# Fitting a nanobody to the loops of a thioesterase-domain protein

The target is a thioesterase domain-containing protein, and the sequence used here may be just one domain of it. The site is made mostly of loops, with a few strand residues alongside.

Target sequence: MTAVGDPGPFSAHLGFRVVRADGDGAVVEADPGPEHLNGGGILHGGYLSALLDSATGWAVHAAGPEGMIAPHVQLNAQFLKAGVAGQPLVCTATCTSVGGRICTTQGEVTQAGRVIARATGTHAVISRG

Starting nanobody (VHH): QVQLVESGGGVVQPGRSLRLSCAASGSVSSIIFVGWYRQAPGKQRELVASIVSEDDYTNYADSVKGRFTISRDNSKNTMYLQMNSLKPEDTAVYYCYAYSGPNGDWDLASLQLYWGQGTQVTVSS

The predicted pose of the binder on its target:
Amino acid sequence: MTAVGDPGPFSAHLGFRVVRADGDGAVVEADPGPEHLNGGGILHGGYLSALLDSATGWAVHAAGPEGMIAPHVQLNAQFLKAGVAGQPLVCTATCTSVGGRICTTQGEVTQAGRVIARATGTHAVISRG
Amino acid sequence: QVQLVESGGGVVQPGRSLRLSCAASGSVSSIIFVGWYRQAPGKQRELVASIVSEDDYTNYADSVKGRFTISRDNSKNTMYLQMNSLKPEDTAVYYCYAYSGPNGDWDLASLQLYWGQGTQVTVSS
Repeated sequence: MTAVGDPGPFSAHLGFRVVRADGDGAVVEADPGPEHLNGGGILHGGYLSALLDSATGWAVHAAGPEGMIAPHVQLNAQFLKAGVAGQPLVCTATCTSVGGRICTTQGEVTQAGRVIARATGTHAVISRG
Repeated sequence: QVQLVESGGGVVQPGRSLRLSCAASGSVSSIIFVGWYRQAPGKQRELVASIVSEDDYTNYADSVKGRFTISRDNSKNTMYLQMNSLKPEDTAVYYCYAYSGPNGDWDLASLQLYWGQGTQVTVSS
């Protein structure tokens, strides 16, 4: 699968692949393995948070003017259902507003037909391009 | 508690088939079978196939797509892996895995992961 762009070293290390990033949002995929489990045997919340961070970041990047830089200043995640190793994850995200100083996003992680996590993001525009 | 027992491994020639079974014993009304990993000597454990929920969401490693089929028979508390067109590269110990926990909700706090002890598959002439 050819990724849309360079996910950066942390996301690449975790195996995240950007499948789509355009004005309608972003899709990031992952293939969790046993190394991504917490001590209780389900997917680690930090792993899911990193996926949501990646997808919402790509959604902002794609929604704003070319060259805009708007890093996260907040990510609020909710963990709804257990995730397991061995089944693919799909994280979808949209940019809910693009302002001059602040962008907002939302994201959702699905595994095997169920939503397992959600997040909202706030991004501070530090360069408009 | 719950025990997972794999069976059906063995030594076969390339091109032949094997069917692995993963049977659960114990409090089996709460078992959620998920899939199979395998580990060859000197390599890390890798996904073979997984199947989740009644809608049969399946996932296969690229190396086995079209040759292996995962399935479940909930009436027998057993998960199966049909392995066709076996290759020497399929030689490994195969482990099934499953959870026990509340039906259908995948509750964050109550699932417990179990692994089987493994069954050896050797593909050689």

Every structure and binding outcome below is computed, and none has been measured. Numbering runs sequentially along each chain rather than following an antibody scheme.

The nanobody's CDR2 and nearby framework meet the target around Gly86 and Gln87, while CDR3 covers target Gly41, Ile42 and the stretch from Phe79 to Ala85. Replacements are always in the nanobody. Each mutant is built on and compared with the baseline, the best design so far.

## CDR2 and the neighboring loops

What does p.Asn59Trp + p.Tyr99Gly do? Asn59 in CDR2 hydrogen-bonds to the backbone of target Gly86 and touches Pro88. Tyr99 in CDR3 bonds to the backbone of target Gly41 and rests against Gly41 and Val84.

Prediction: Binding is essentially unchanged, and the baseline stays. The nanobody shifts, Trp59 lies against target Pro34 and Gly86, and Gly99 makes no lasting contact. New contacts from nanobody Tyr57 and Trp106 may help offset the losses.

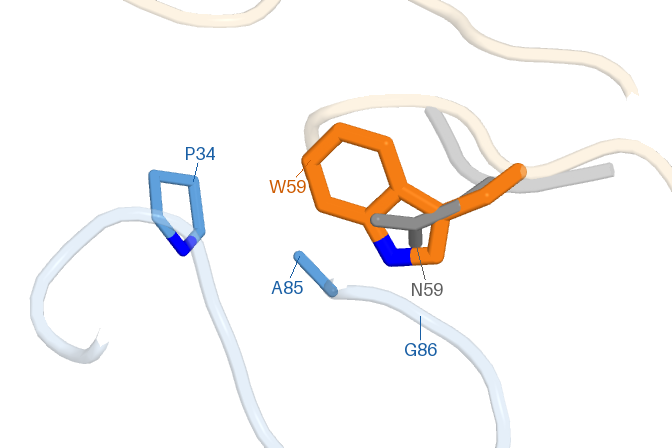
p.Asn59Trp near target Pro34, Ala85 and Gly86, with the old side chain overlaid in gray, the new one in orange and target residues in blue. Only one of the repeated predictions is pictured each time, with dashes for its possible hydrogen bonds; the text follows the consensus of the predictions, so the two can differ.

How does p.Val34Asn + p.Tyr57Phe fare? Val34 in CDR1 has no stable target contact. Tyr57 in CDR2 makes a backbone hydrogen bond with target Gln87 and leans on Ala112 and Gly113.

Prediction: The mutant comes out level and is not kept. The pose moves, placing Phe57 against target Gly86 and Gln87, while Asn34 stays out of contact. The tyrosine hydroxyl seems dispensable, at least in this arrangement.

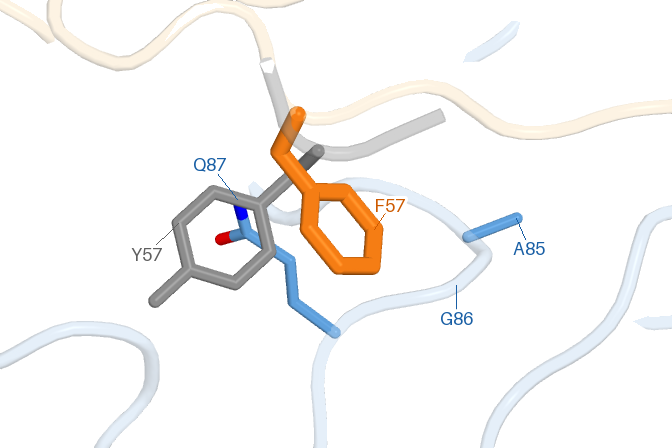
p.Tyr57Phe, overlaid near target Ala85, Gly86 and Gln87.

What about p.Val52Tyr + p.Ser53Glu, both in CDR2? Val52 sits against target Gln87, and Ser53 has no steady partner on the target.

Prediction: The pair is predicted to weaken binding sharply, leaving no reliable pose. A bulky ring could crowd target Gln87, or glutamate could disturb the loop, but the effects cannot be separated.

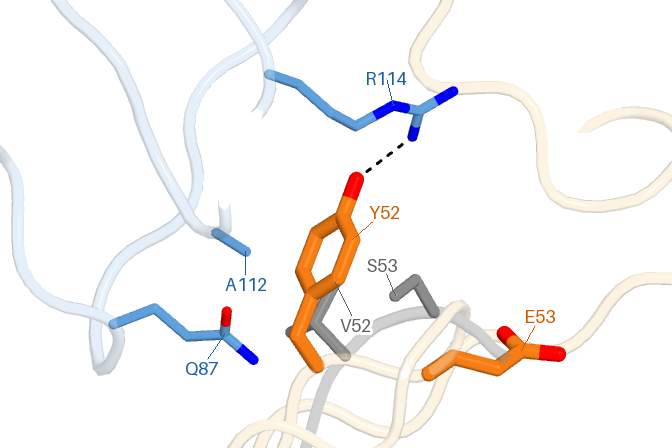
p.Val52Tyr + p.Ser53Glu with target Gln87, Ala112 and Arg114.

What happens with p.Trp106Tyr? This CDR3 tryptophan lies on target Val84 and Arg114, and its backbone hydrogen-bonds to that of Ala82.

Prediction: It falls far behind, with no convincing bound arrangement. Tyrosine's smaller ring probably cannot cover the surface that tryptophan spans, and the backbone bond may depend on that support.

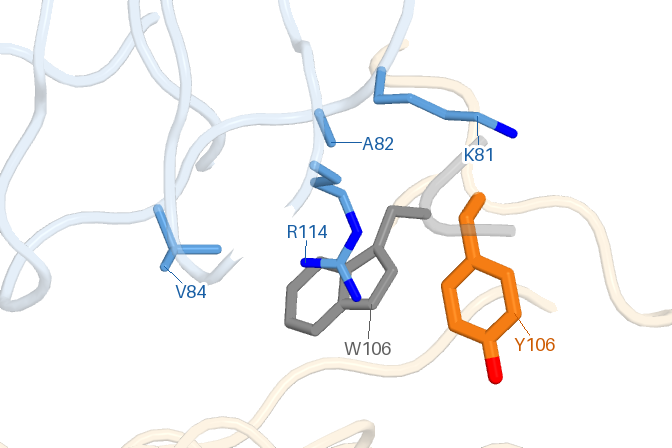
p.Trp106Tyr, overlaid on the baseline pose beside target Lys81, Ala82, Val84 and Arg114.

Where does p.Val34Phe + p.Asn59Ser land? Val34 makes no regular target contact, while Asn59 engages target Gly86 and Pro88.

Prediction: This one comes out behind. Phe34 finds no partner, and Ser59 only grazes target Gly86, Gln87 and Pro88. Nanobody Leu47 gains contacts, but Tyr57 loses its usual ones. A looser CDR2 is a plausible cause, and either replacement could contribute.

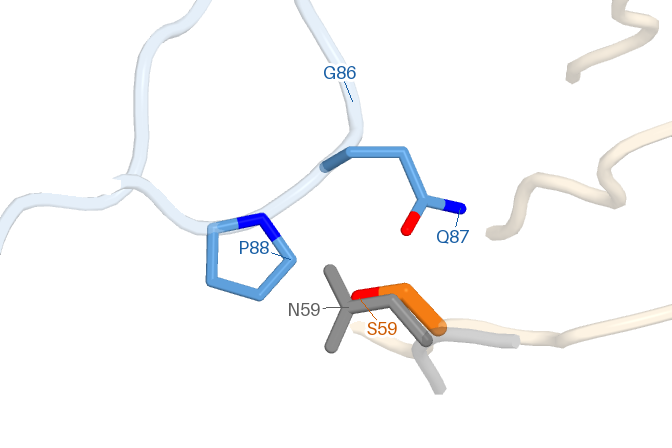
p.Asn59Ser beside target Gly86, Gln87 and Pro88.

## The CDR3 patch and the CDR2 edge

What does p.Leu108Ile change? Leu108 in CDR3 nestles against target Phe79, Leu80, Lys81 and Ala82.

Prediction: It is predicted to strengthen binding and becomes the baseline. Ile108 keeps those contacts and also reaches target Ile42. Isoleucine has leucine's size but branches nearer the backbone, a shape that apparently suits this largely nonpolar patch better.

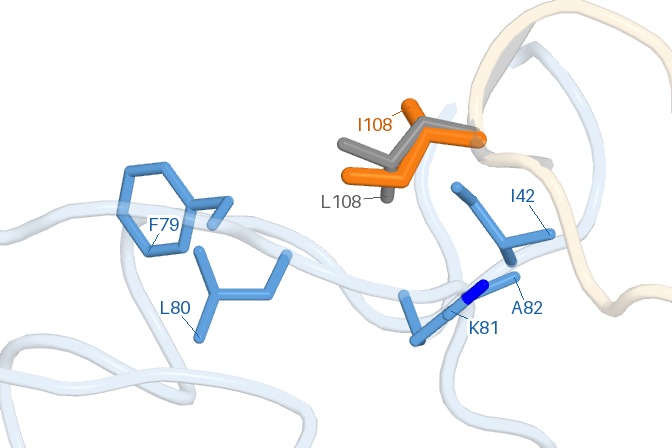
p.Leu108Ile among target Ile42, Phe79, Leu80, Lys81 and Ala82.

How does p.Ser53Thr play out? It adds a methyl group to a CDR2 residue with no consistent target contact.

Prediction: The mutant lands far behind. Thr53 also stays off the target. Nanobody Glu54 gains a salt bridge to target Arg114, but Tyr37 and Tyr97 lose their hydrogen bonds to the backbone of target Gly86 and Ala85. The effect is presumably indirect, and the contacts do not fully explain its size.

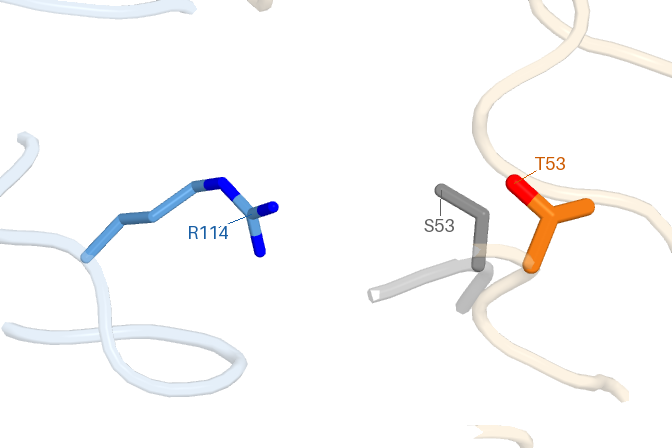
p.Ser53Thr with target Arg114.

What follows from p.Tyr57Lys? Tyr57 lies against target Ala112 and Gly113 and bonds through its backbone to Gln87.

Prediction: Modelled binding weakens. Lys57 merely brushes target Gln87, and nanobody Tyr37 loses its bond to target Gly86, although the Glu54 bridge to target Arg114 appears again. A flexible, charged chain is probably a poor substitute for a flat ring here.

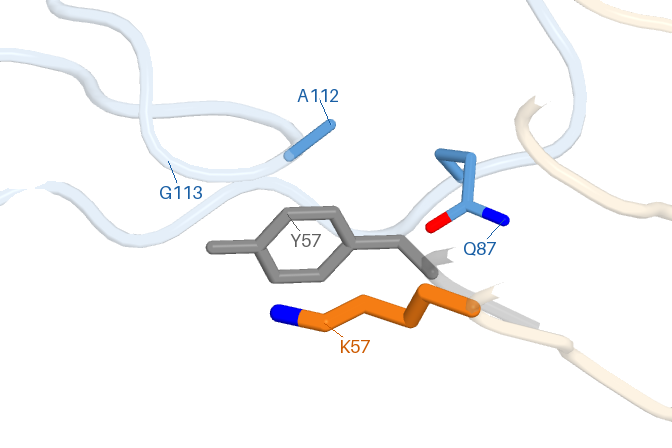
p.Tyr57Lys near target Gln87, Ala112 and Gly113.

What is the effect of p.Ile108Leu + p.Leu111Gly? Both CDR3 residues touch target Ile42 and Ala82, and Ile108 also covers Phe79 through Lys81.

Prediction: Binding is expected to weaken greatly, and no dependable pose emerges. The mutant differs from the starting nanobody only by Gly111, which points to that replacement. Glycine likely leaves a gap over target Ile42 and makes the loop floppier.

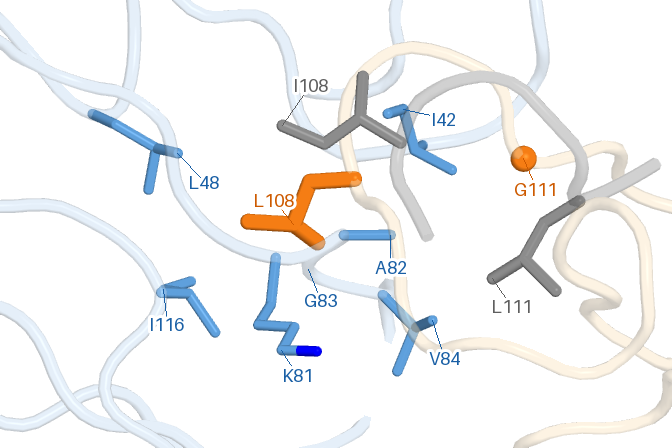
p.Ile108Leu + p.Leu111Gly, overlaid on the baseline pose near target Ile42, Lys81, Ala82 and Val84.

And p.Trp106Asp + p.Leu113Asn? Trp106 engages target Ala82, Val84 and Arg114, while Leu113, also in CDR3, rests on target Gly41.

Prediction: The mutant trails by a wide margin, without a trustworthy pose. Aspartate could in principle pair with target Arg114, but together these small polar residues probably give up too much nonpolar contact.

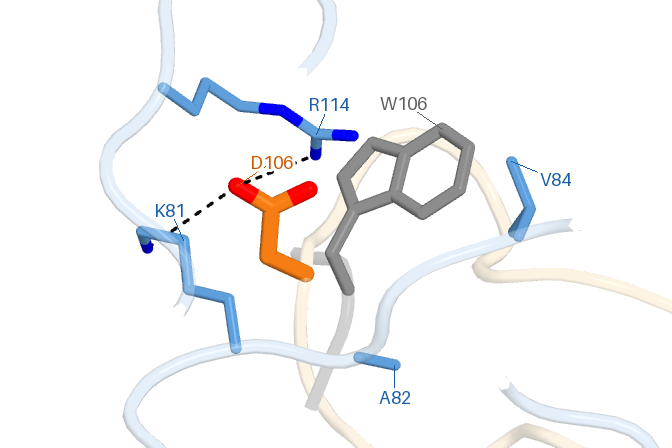
p.Trp106Asp with target Lys81, Ala82, Val84 and Arg114.

What comes of p.Asn59Thr + p.Tyr99Lys? These residues hydrogen-bond to the target backbone, Asn59 at Gly86 and Tyr99 at Gly41.

Prediction: Computed binding drops steeply, and the pose is uncertain. The first mutant replaced both residues at no net cost, so losing them cannot be the whole story. Lysine's charge near target Val84 or threonine's branching may be the trouble.

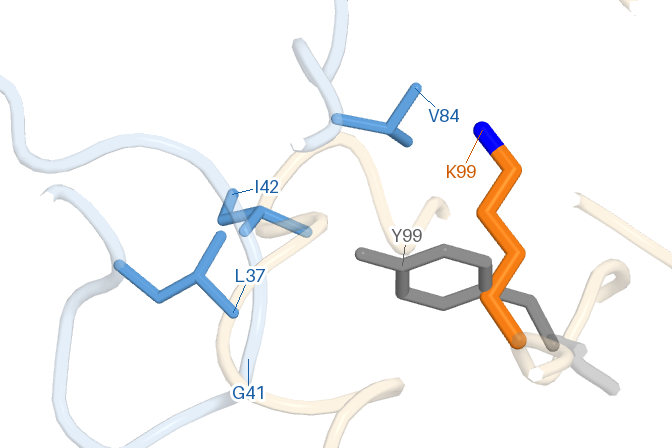
p.Tyr99Lys, overlaid on the baseline pose beside target Leu37, Gly41, Ile42 and Val84.

## Around target Ile42 and Gln87

How does the interface respond to p.Leu111Arg? Leu111 lies against target Ile42 and Ala82.

Prediction: Arginine is predicted to weaken binding severely, with no clear pose. Those nonpolar neighbors offer nothing to balance a charge. Together with the glycine result, this suggests that the position needs a hydrophobic side chain.

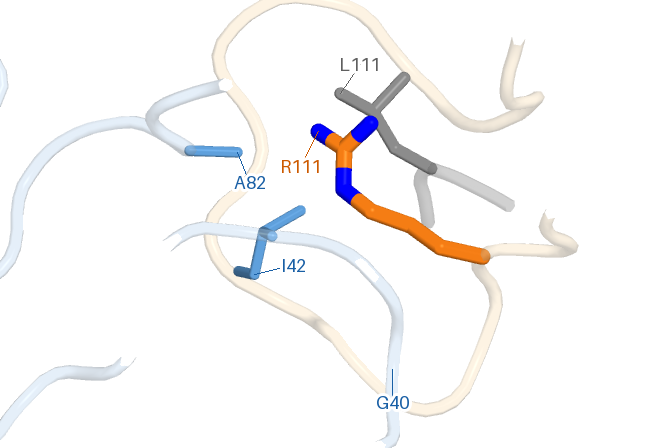
p.Leu111Arg near target Gly40, Ile42 and Ala82.

What does p.Tyr57Leu bring? The tyrosine's target partners are Gln87, Ala112 and Gly113.

Prediction: Leucine ends up far behind and yields no credible pose. Since the phenylalanine mutant holds level while lysine and leucine lose ground, an aromatic ring seems to matter more than hydrophobicity alone.

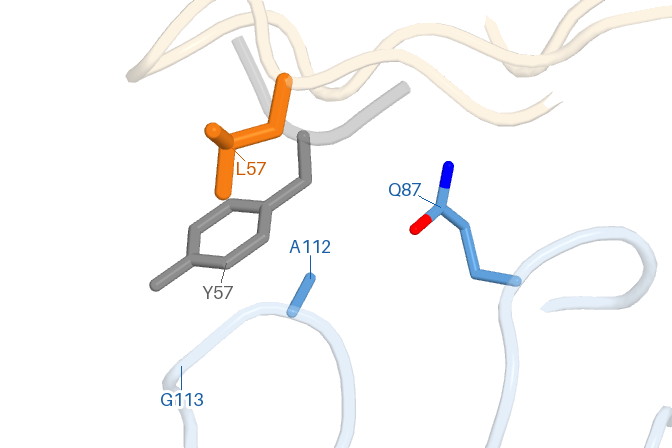
p.Tyr57Leu, overlaid on the baseline pose near target Gln87, Ala112 and Gly113.

Where does p.Val52Arg + p.Ile108Val leave things? Val52 touches target Gln87, and Ile108 covers target Ile42 and Phe79 through Ala82.

Prediction: Modelled binding is much weaker, and the complex has no well-defined arrangement. Arginine may be too large beside target Gln87, or valine too short to fill the CDR3 patch. This mutant cannot tell us which.

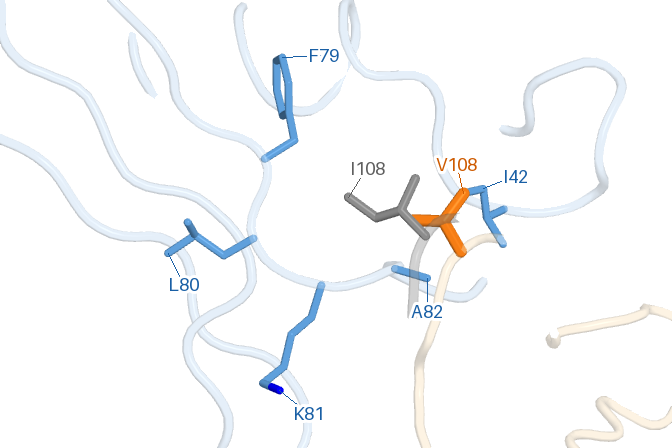
p.Ile108Val among target Ile42, Phe79, Leu80, Lys81 and Ala82.

What does p.Phe33Leu + p.Leu111Met do? Phe33 in CDR1 has no persistent target contact, while Leu111 meets target Ile42 and Ala82.

Prediction: The pair comes out ahead and becomes the baseline. Leu33 now touches target Gln87, Met111 keeps both partners, and nanobody Glu54 bridges to target Arg114. The added CDR1 contact or methionine's flexible, nonpolar chain could explain the gain, but neither replacement is tested alone.

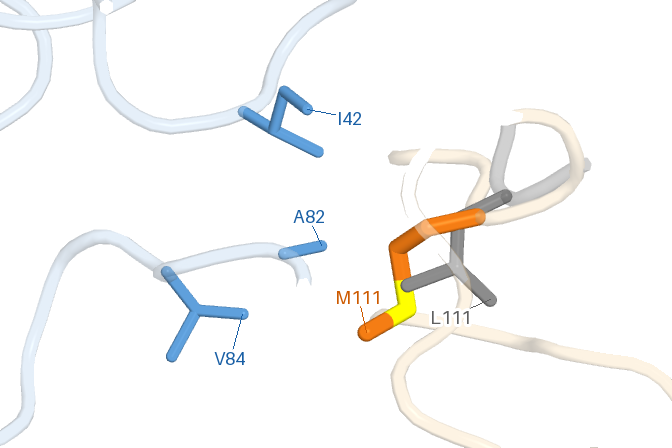
p.Leu111Met beside target Ile42, Ala82 and Val84.

## The whole interface

The best design carries p.Phe33Leu + p.Leu108Ile + p.Leu111Met. It comes out far ahead of the starting nanobody in the prediction, with a confidently modelled interface.

Final nanobody: QVQLVESGGGVVQPGRSLRLSCAASGSVSSIILVGWYRQAPGKQRELVASIVSEDDYTNYADSVKGRFTISRDNSKNTMYLQMNSLKPEDTAVYYCYAYSGPNGDWDIASMQLYWGQGTQVTVSS

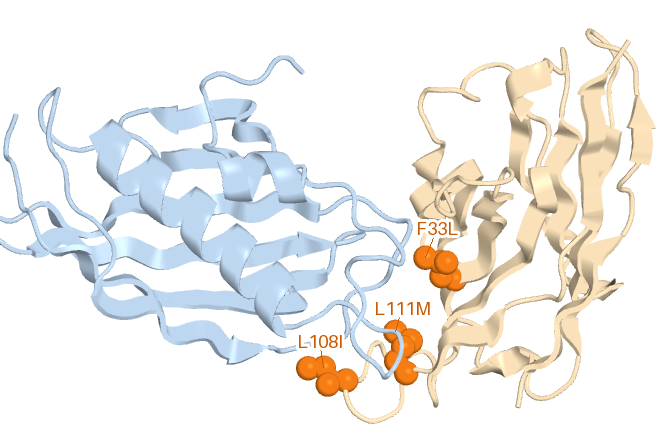
The final complex, with the target in pale blue, the nanobody in pale orange and the side chains that differ from the start as orange spheres.

The predictions favor a well-fitted hydrophobic CDR3. That means tryptophan at 106 over target Val84 and Arg114, isoleucine at 108 against target Phe79, Lys81 and Ala82, and methionine or leucine at 111 on target Ile42 and Ala82.

Around target Gln87, they favor an aromatic ring at nanobody position 57, with Val52 and Ser53 left alone and Leu33 alongside. The target's exposed loop backbone at Gly41, Ala85 and Gly86 takes hydrogen bonds from nanobody Tyr37, Ser50, Asn59, Tyr97 and Tyr99. Nanobody Glu54 and Asp55 pair with target Arg114, though the Glu54 bridge also appears in weaker mutants and is not enough by itself.

The changes to avoid, by these predictions, are a smaller side chain at 106, glycine or arginine at 111, lysine or leucine at 57, and threonine at 53. Even a conservative replacement at a position with no steady target contact can carry a large predicted cost.